# Side-chain edits at a nanobody interface with a bacterial integrase

The site on this bacterial integrase posed a mixed chemical problem. A strand rich in basic residues offered backbone hydrogen bonds, while a nearby helix presented aliphatic side chains among glutamates and arginines. The binder, a 125-residue nanobody, had to cover nonpolar surface while accommodating charges of both signs. All structures and all changes in binding described here were computed, not measured.

Target sequence: MKHKVKWTKRCEDGIKREVRVEITRGGLKWQFKRADEDRWDYDSQPTEEEWTTLEEILNLRARRGKGLTMQEAVRRQRRLG

Starting nanobody: DVQLVESGGGLVNPGGSLRLSCAASGRTFSIGSTGWFRQAPGKEREFVVAINSKDISLDAVSLEGRFTISRDNAKNTVYLQINSLRPEDTAVYYCASTDSSRILLGVYPDDYDYWGQGTLVTVSS

Predicted complex (target, then binder):
Amino acid sequence: MKHKVKWTKRCEDGIKREVRVEITRGGLKWQFKRADEDRWDYDSQPTEEEWTTLEEILNLRARRGKGLTMQEAVRRQRRLG
Amino acid sequence: DVQLVESGGGLVNPGGSLRLSCAASGRTFSIGSTGWFRQAPGKEREFVVAINSKDISLDAVSLEGRFTISRDNAKNTVYLQINSLRPEDTAVYYCASTDSSRILLGVYPDDYDYWGQGTLVTVSS
């Protein structure tokens, strides 16, 4: 079963940016959407803040005994770029 | 000491919208994580949405984006906007806050130090 993580950031210009990450056996799929745009962006690379946010959310889930494996997989993906 | 006071609960029709407020005294919301939880009769308290000091917010996936948190630092108030209300949204809604530097986004009740008394939202069937 794939894992999905999502969150929203209010950017400095006041526009909300939604971030979604699907974590599968094949890696991570990042999707981004600004509230003032009509389409999802599948092509941009995550920012350092977005990587840090993903790792923190996975750390919260680690309290349930599943986050360590996901954290390690995400850290590997972050190092590879 | 920190006090959190929720307001805005009430009886609403299905499909409607409601905005809940959580006003704080004694501490500002801009320091740590602030979140909303809810508890329906006979169920566990469940996470709804949280926001941190960097304006990053996280909502429960099961709620399909119908719940939005925002913060007004000038009023030391956090809001919960609830849209497309359904009868299953009937619950007591709780505001919670922590200033712990170890909790960047709290999704569990134990992440939070301060709680309001709750405000009841009832969606008619």

Numbering is sequential along each chain and follows no antibody scheme. Initially, the binder's CDR2 loop (Lys54 to Leu58) lay along target Trp7 to Arg10 and reached target Glu49 and Ile57. Its CDR3 loop met the target helix from Glu56 to Arg64. Each mutant was made from, and compared with, the parent sequence, meaning the best design up to that point. All edits are in the binder.

## Ser100Lys and Leu105Phe

In CDR3, Ser100 had no lasting target contact, and Leu105 only grazed target Leu60. Grafting Ser100Lys and Leu105Phe onto the starting sequence improved its predicted grip, and both edits were carried forward. Phe105 packed against target Thr53 and Ile57, while Lys100 made no stable contact and binder Tyr108 lost its hydrogen bond to the target Leu60 backbone. The ring plausibly covered more of the helix, but the paired edits left the credit unassigned.

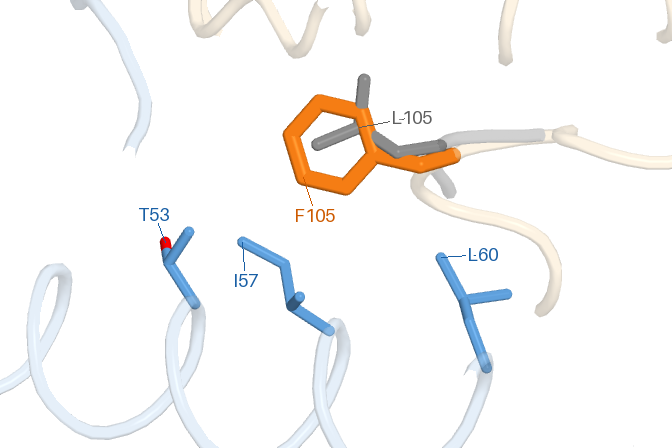
Leu105Phe is shown with target Thr53, Ile57 and Leu60, with the old side chain gray, the new one orange and target residues blue. In every panel, a dashed line is a polar contact in that particular model; some don't hold up in repeat predictions, and the text doesn't count them.

## Asp55Asn

Asp55, in CDR2, shared a backbone hydrogen bond with target Arg10. With Asp55Asn in place, the parent sequence remained the better predicted binder. The mutant could not be placed reliably on the target. Asp55 had also formed a salt bridge with Arg10 in the starting design, so losing the negative charge may have mattered.

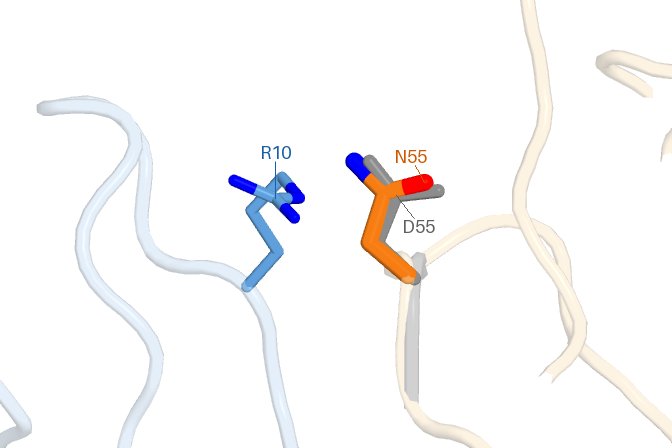
Asp55Asn is shown with target Arg10.

## Ser57Thr

Binder Ser57 hydrogen-bonded to the backbone of target Thr8 through both its main chain and its hydroxyl. Predicted binding deteriorated with Ser57Thr, and the binding geometry became uncertain. Threonine retains the hydroxyl, so its extra methyl group may have crowded the closely paired backbones.

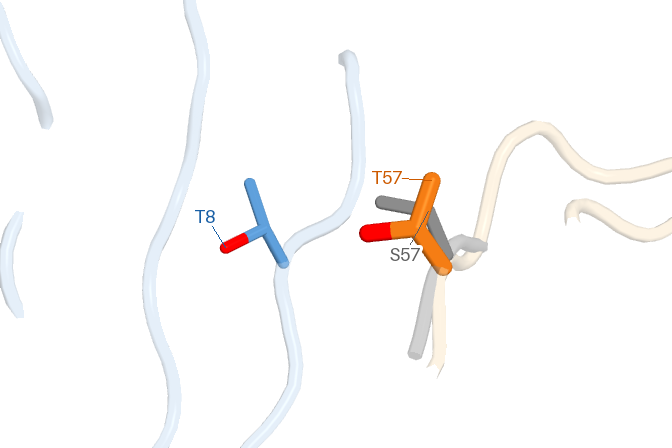
Ser57Thr is shown with target Thr8.

## Ile56Leu

Ile56, in CDR2, rested against target Trp7, Lys9 and Glu49. The computed consequence of Ile56Leu was much weaker binding, with no dependable model of the complex. The two residues are isomers, which suggested that shape mattered, perhaps along with the preference of β-branched isoleucine for an extended backbone.

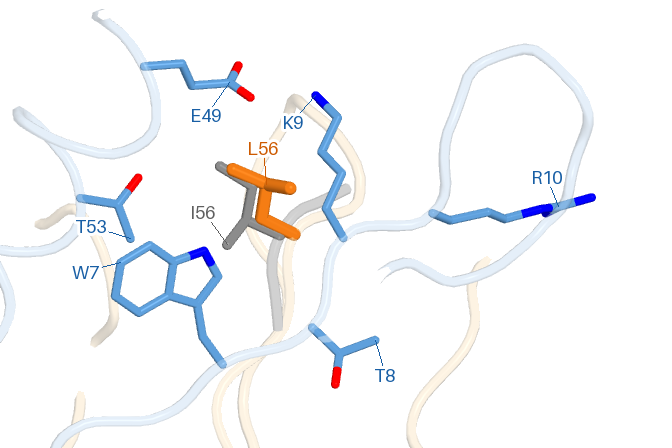
Ile56Leu, laid onto the earlier design's pose, is shown with target Trp7 to Arg10, Glu49 and Thr53.

## Ser57Thr and Leu58Tyr

Binder Ser57 bonded to target Thr8, and its neighbor Leu58 packed against target Ile57. Introducing Ser57Thr and Leu58Tyr together greatly loosened the predicted grip and left the pose unresolved. Because Ser57Thr had been unfavorable alone, the loss could not be attributed simply to tyrosine.

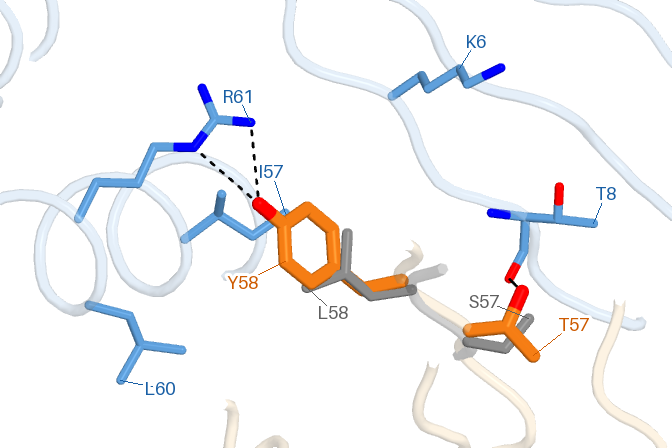
Ser57Thr and Leu58Tyr are shown with target Lys6, Thr8, Ile57, Leu60 and Arg61.

## Leu58Thr

Leu58 gave CDR2 a nonpolar contact with target Ile57. Against the Leu58Thr mutant, the parent sequence was by far the better predicted binder. No trustworthy pose emerged. Threonine is shorter and more polar, and probably could not reach and cover the isoleucine.

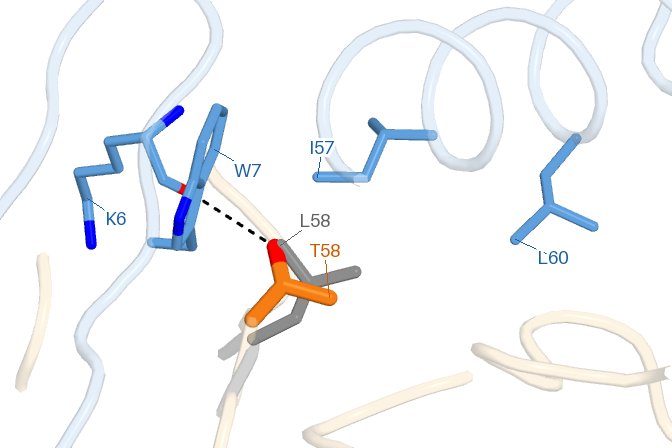
Leu58Thr is shown with target Lys6, Trp7, Ile57 and Leu60.

## Tyr108Lys

Tyr108, in CDR3, lay against target Arg63 and Arg64. Predicted binding held about steady with Tyr108Lys, which was not adopted. The lysine brought positive charge close to Arg63, and binder Asp59 lost a salt bridge to target Lys6. These contacts did not explain the tolerance.

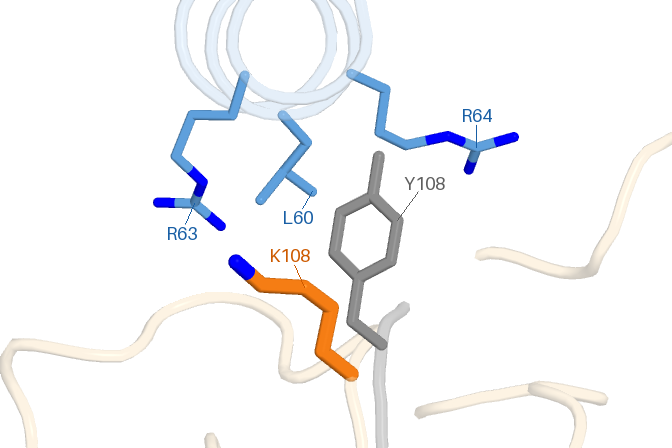
Tyr108Lys is shown with target Leu60, Arg63 and Arg64.

## Ile56Lys and Ser57Tyr

Binder Ile56 packed against target Trp7, Lys9 and Glu49, while Ser57 bonded to target Thr8. Combining Ile56Lys with Ser57Tyr sharply worsened computed binding, and no reliable pose was found. Either a positive charge beside the basic strand or a bulky ring at the backbone pairing could have been responsible.

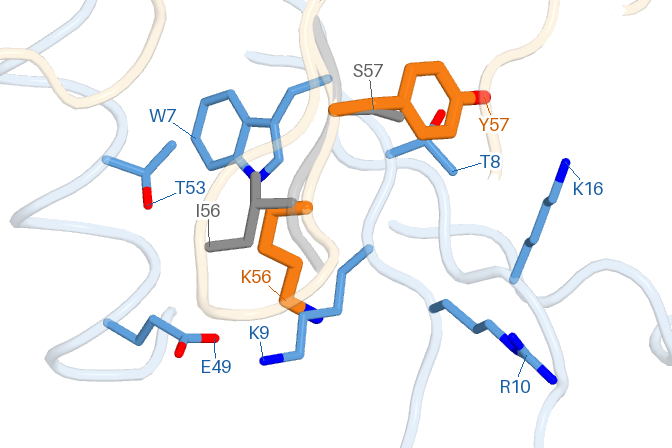
Ile56Lys and Ser57Tyr, laid onto the earlier design's pose, are shown with target Trp7 to Arg10, Lys16, Glu49 and Thr53.

## Leu104Asn

Leu104, in CDR3, leaned on target Glu56. Grafting Leu104Asn onto the parent sequence left the predicted grip essentially unchanged, and the edit was set aside. Asn104 still touched Glu56, although binder Phe105 lost contact with target Thr53. Leucine apparently contributed little that a polar residue of similar size could not.

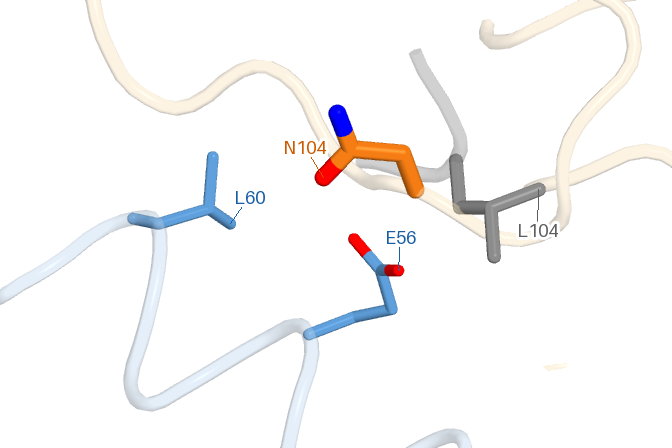
Leu104Asn is shown with target Glu56 and Leu60.

## Leu104Glu and Tyr108Phe

Binder Leu104 contacted target Glu56, and Tyr108 contacted target Arg63 and Arg64. With Leu104Glu and Tyr108Phe, the mutant fell far behind the parent sequence in predicted binding, and its placement was uncertain. Repulsion between Glu104 and target Glu56 seemed the likelier cause, since position 108 had tolerated a more drastic change, but neither edit was tested alone.

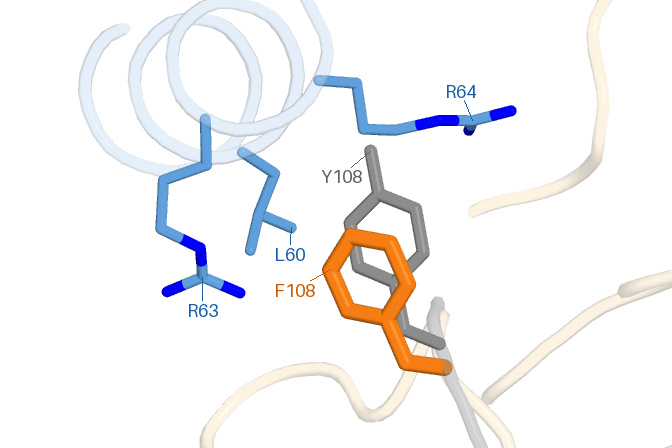
Tyr108Phe is shown with target Leu60, Arg63 and Arg64.

## Val107Tyr

Val107, in CDR3, sat against target Leu60. Modelled binding stayed about level with Val107Tyr, so valine was retained. Tyr107 packed against the same leucine, suggesting room for a ring but little to gain from one.

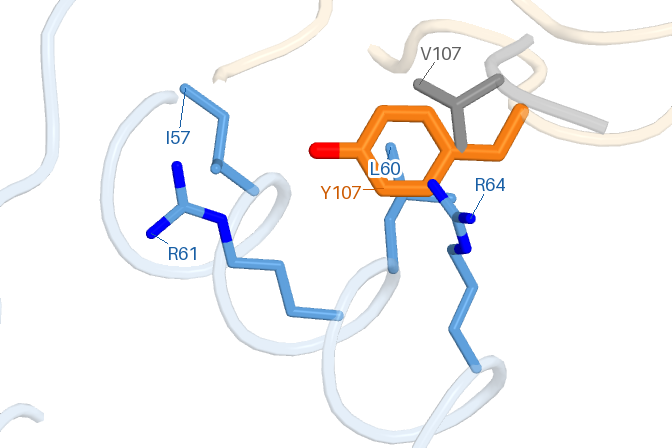
Val107Tyr is shown with target Ile57, Leu60, Arg61 and Arg64.

## Phe105Leu and Tyr108Asp

Binder Phe105 covered target Thr53 and Ile57, and Tyr108 lay on target Arg63 and Arg64. The combined effect of Phe105Leu and Tyr108Asp on predicted binding was negligible, and neither was kept. Leu105 only brushed target Leu60, Asp108 found no stable partner, and binder Asp59 lost its salt bridge to target Lys6. Negative charge near the arginines might have offset the lost packing, but the contacts gave no evidence of this.

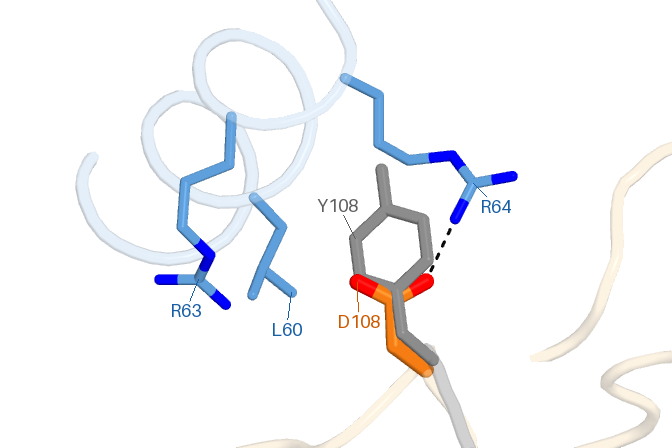
Tyr108Asp is shown with target Leu60, Arg63 and Arg64.

## Leu104Phe

Binder Leu104 packed against target Glu56. Introducing Leu104Phe greatly tightened the predicted grip, and this mutant became the parent sequence. Phe104 spanned target Thr53 and Glu56, and the adjacent Phe105 gained contact with target Leu60. The broad, uncharged ring probably covered the threonine methyl and glutamate methylenes better than leucine or asparagine, and may have helped seat its neighbor.

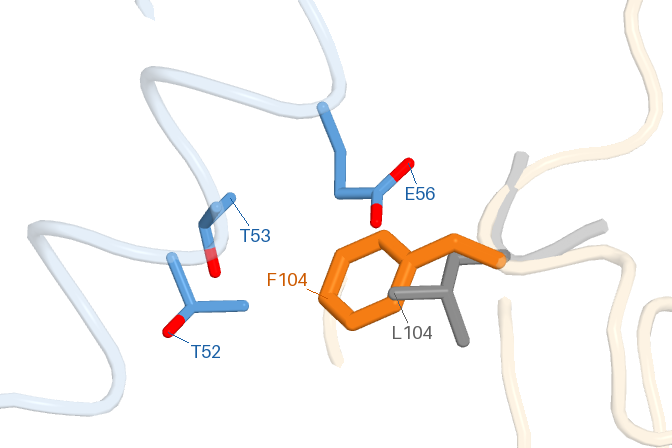
Leu104Phe is shown with target Thr52, Thr53 and Glu56.

## Gly106Ser

Gly106, in CDR3, had no persistent target contact. The Gly106Ser mutant outperformed the parent sequence in predicted binding and replaced it. Ser106 only skimmed target Leu60 and Arg63, but other contacts shifted. Binder Tyr108 packed against Leu60 and regained its hydrogen bond to that residue's backbone, and binder Asp111 recovered a salt bridge with Arg63. Meanwhile, Phe105 lost target Thr53 and Val107 lost Leu60. Replacing flexible glycine may have favored a better-fitting loop conformation.

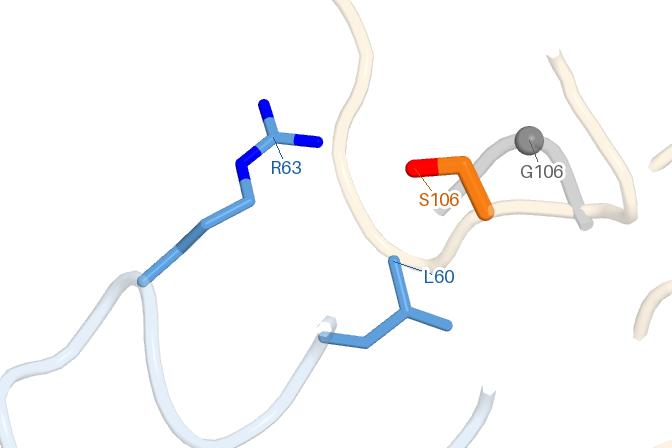
Gly106Ser is shown with target Leu60 and Arg63.

## Phe29Ser

Phe29, in CDR1, made no sustained contact with the target. Predicted binding deteriorated severely with Phe29Ser. Ser29 was likewise out of contact, yet binder Phe105 lost target Ile57 and Leu60, and binder Asp59 lost target Lys6. Phenylalanine here commonly packs into the nanobody fold, so it may have supported the binding loops indirectly.

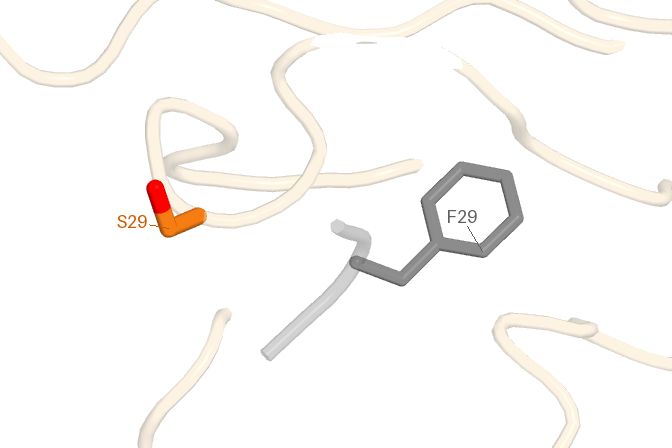
Phe29Ser is shown with the old binder laid onto the new pose and no target residue close enough to draw.

## Phe105Val

Binder Phe105 now packed against target Ile57 and Leu60. The computed result of Phe105Val was weaker binding. Val105 scarcely reached Leu60, and a new contact between binder Leu58 and target Trp7 did not compensate. Valine was probably too short to span this nonpolar patch.

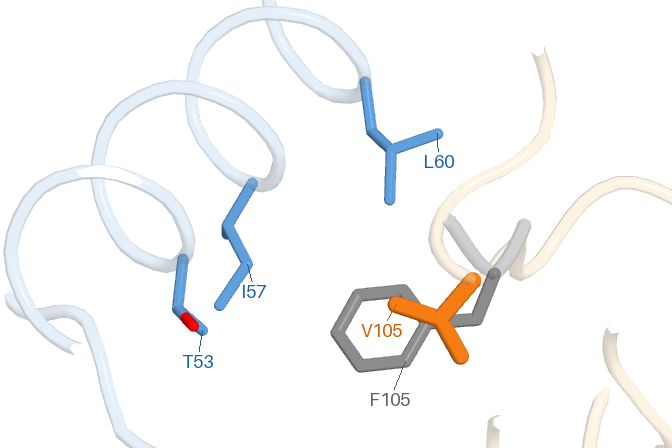
Phe105Val is shown with target Thr53, Ile57 and Leu60.

## Asp110Glu

Asp110, in CDR3, had no regular partner on the target. Grafting Asp110Glu onto the parent sequence barely altered the predicted grip, and it was not carried forward. The longer side chain formed a salt bridge with target Arg63. That arginine already paired with binder Asp111, so another acid may have added little.

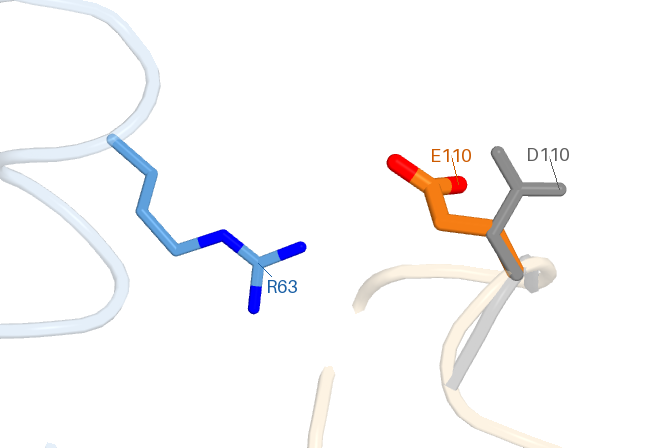
Asp110Glu is shown with target Arg63.

## Leu58Tyr

Binder Leu58 still contacted target Ile57. With Leu58Tyr alone, the mutant roughly matched the parent sequence in predicted binding, and leucine stayed. Tyr58 preserved the Ile57 packing and added a hydrogen bond to target Arg61. This pointed toward Ser57Thr as a source of the earlier double mutant's loss, although the parent sequence had since changed.

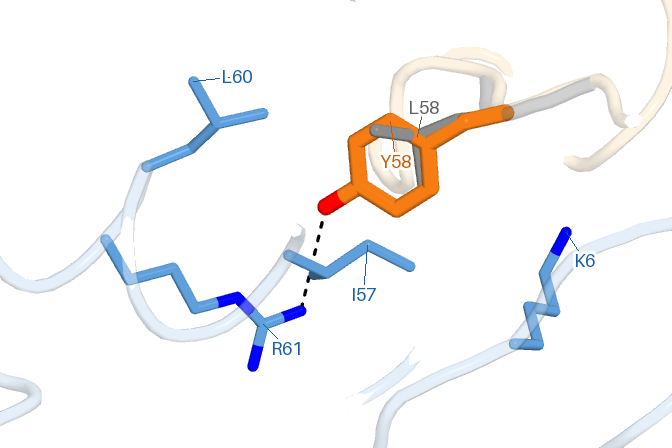
Leu58Tyr is shown with target Lys6, Ile57, Leu60 and Arg61.

## Thr98Ala

Thr98, at the base of CDR3, did not engage the target. Computed binding held with Thr98Ala, which was not retained. Ala98 also made no stable contact, and the salt bridge between binder Asp59 and target Lys6 disappeared, again suggesting that this pair contributed little.

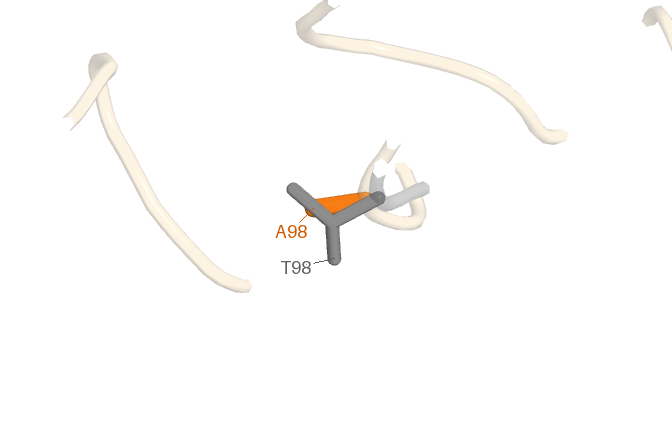
Thr98Ala is shown with no target residue close enough to draw.

## The resulting design

The best design carried Ser100Lys, Leu104Phe, Leu105Phe and Gly106Ser. It was predicted to bind far better than the starting nanobody, with a confidently modelled interface.

Final sequence: DVQLVESGGGLVNPGGSLRLSCAASGRTFSIGSTGWFRQAPGKEREFVVAINSKDISLDAVSLEGRFTISRDNAKNTVYLQINSLRPEDTAVYYCASTDKSRIFFSVYPDDYDYWGQGTLVTVSS

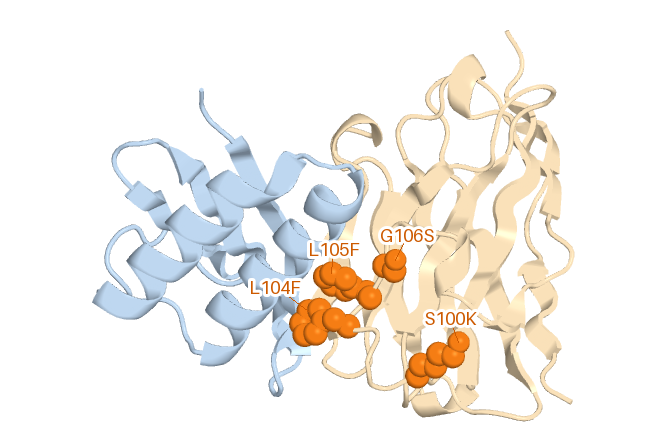
The whole final complex is shown with the target pale blue, the binder pale orange and the side chains that differ from the start as orange spheres.

## What the target asked of a binder

Along the target strand, the predictions favored keeping the original CDR2 side chains: an acid at binder position 55 for Arg10, isoleucine at 56 against Trp7 and Glu49, and serine at 57 for the Thr8 backbone. Even conservative replacements were unfavorable. Position 58 needed enough nonpolar reach for target Ile57, which leucine or tyrosine supplied.

On the helix, the predictions favored phenylalanine at binder position 104, over target Thr53 and Glu56, followed by phenylalanine at 105, over Ile57 and Leu60, and serine at 106. Binder Tyr108 and Asp111 engaged the arginine end of the helix, although positions 107, 108 and 110 tolerated substitution in the parents tested, and added polar contacts at 58 and 110 brought no clear gain. The predictions argued against small β-branched residues at 58 and 105, against losing Phe29 despite its distance from the target, and, more tentatively, against an acid at 104 facing target Glu56.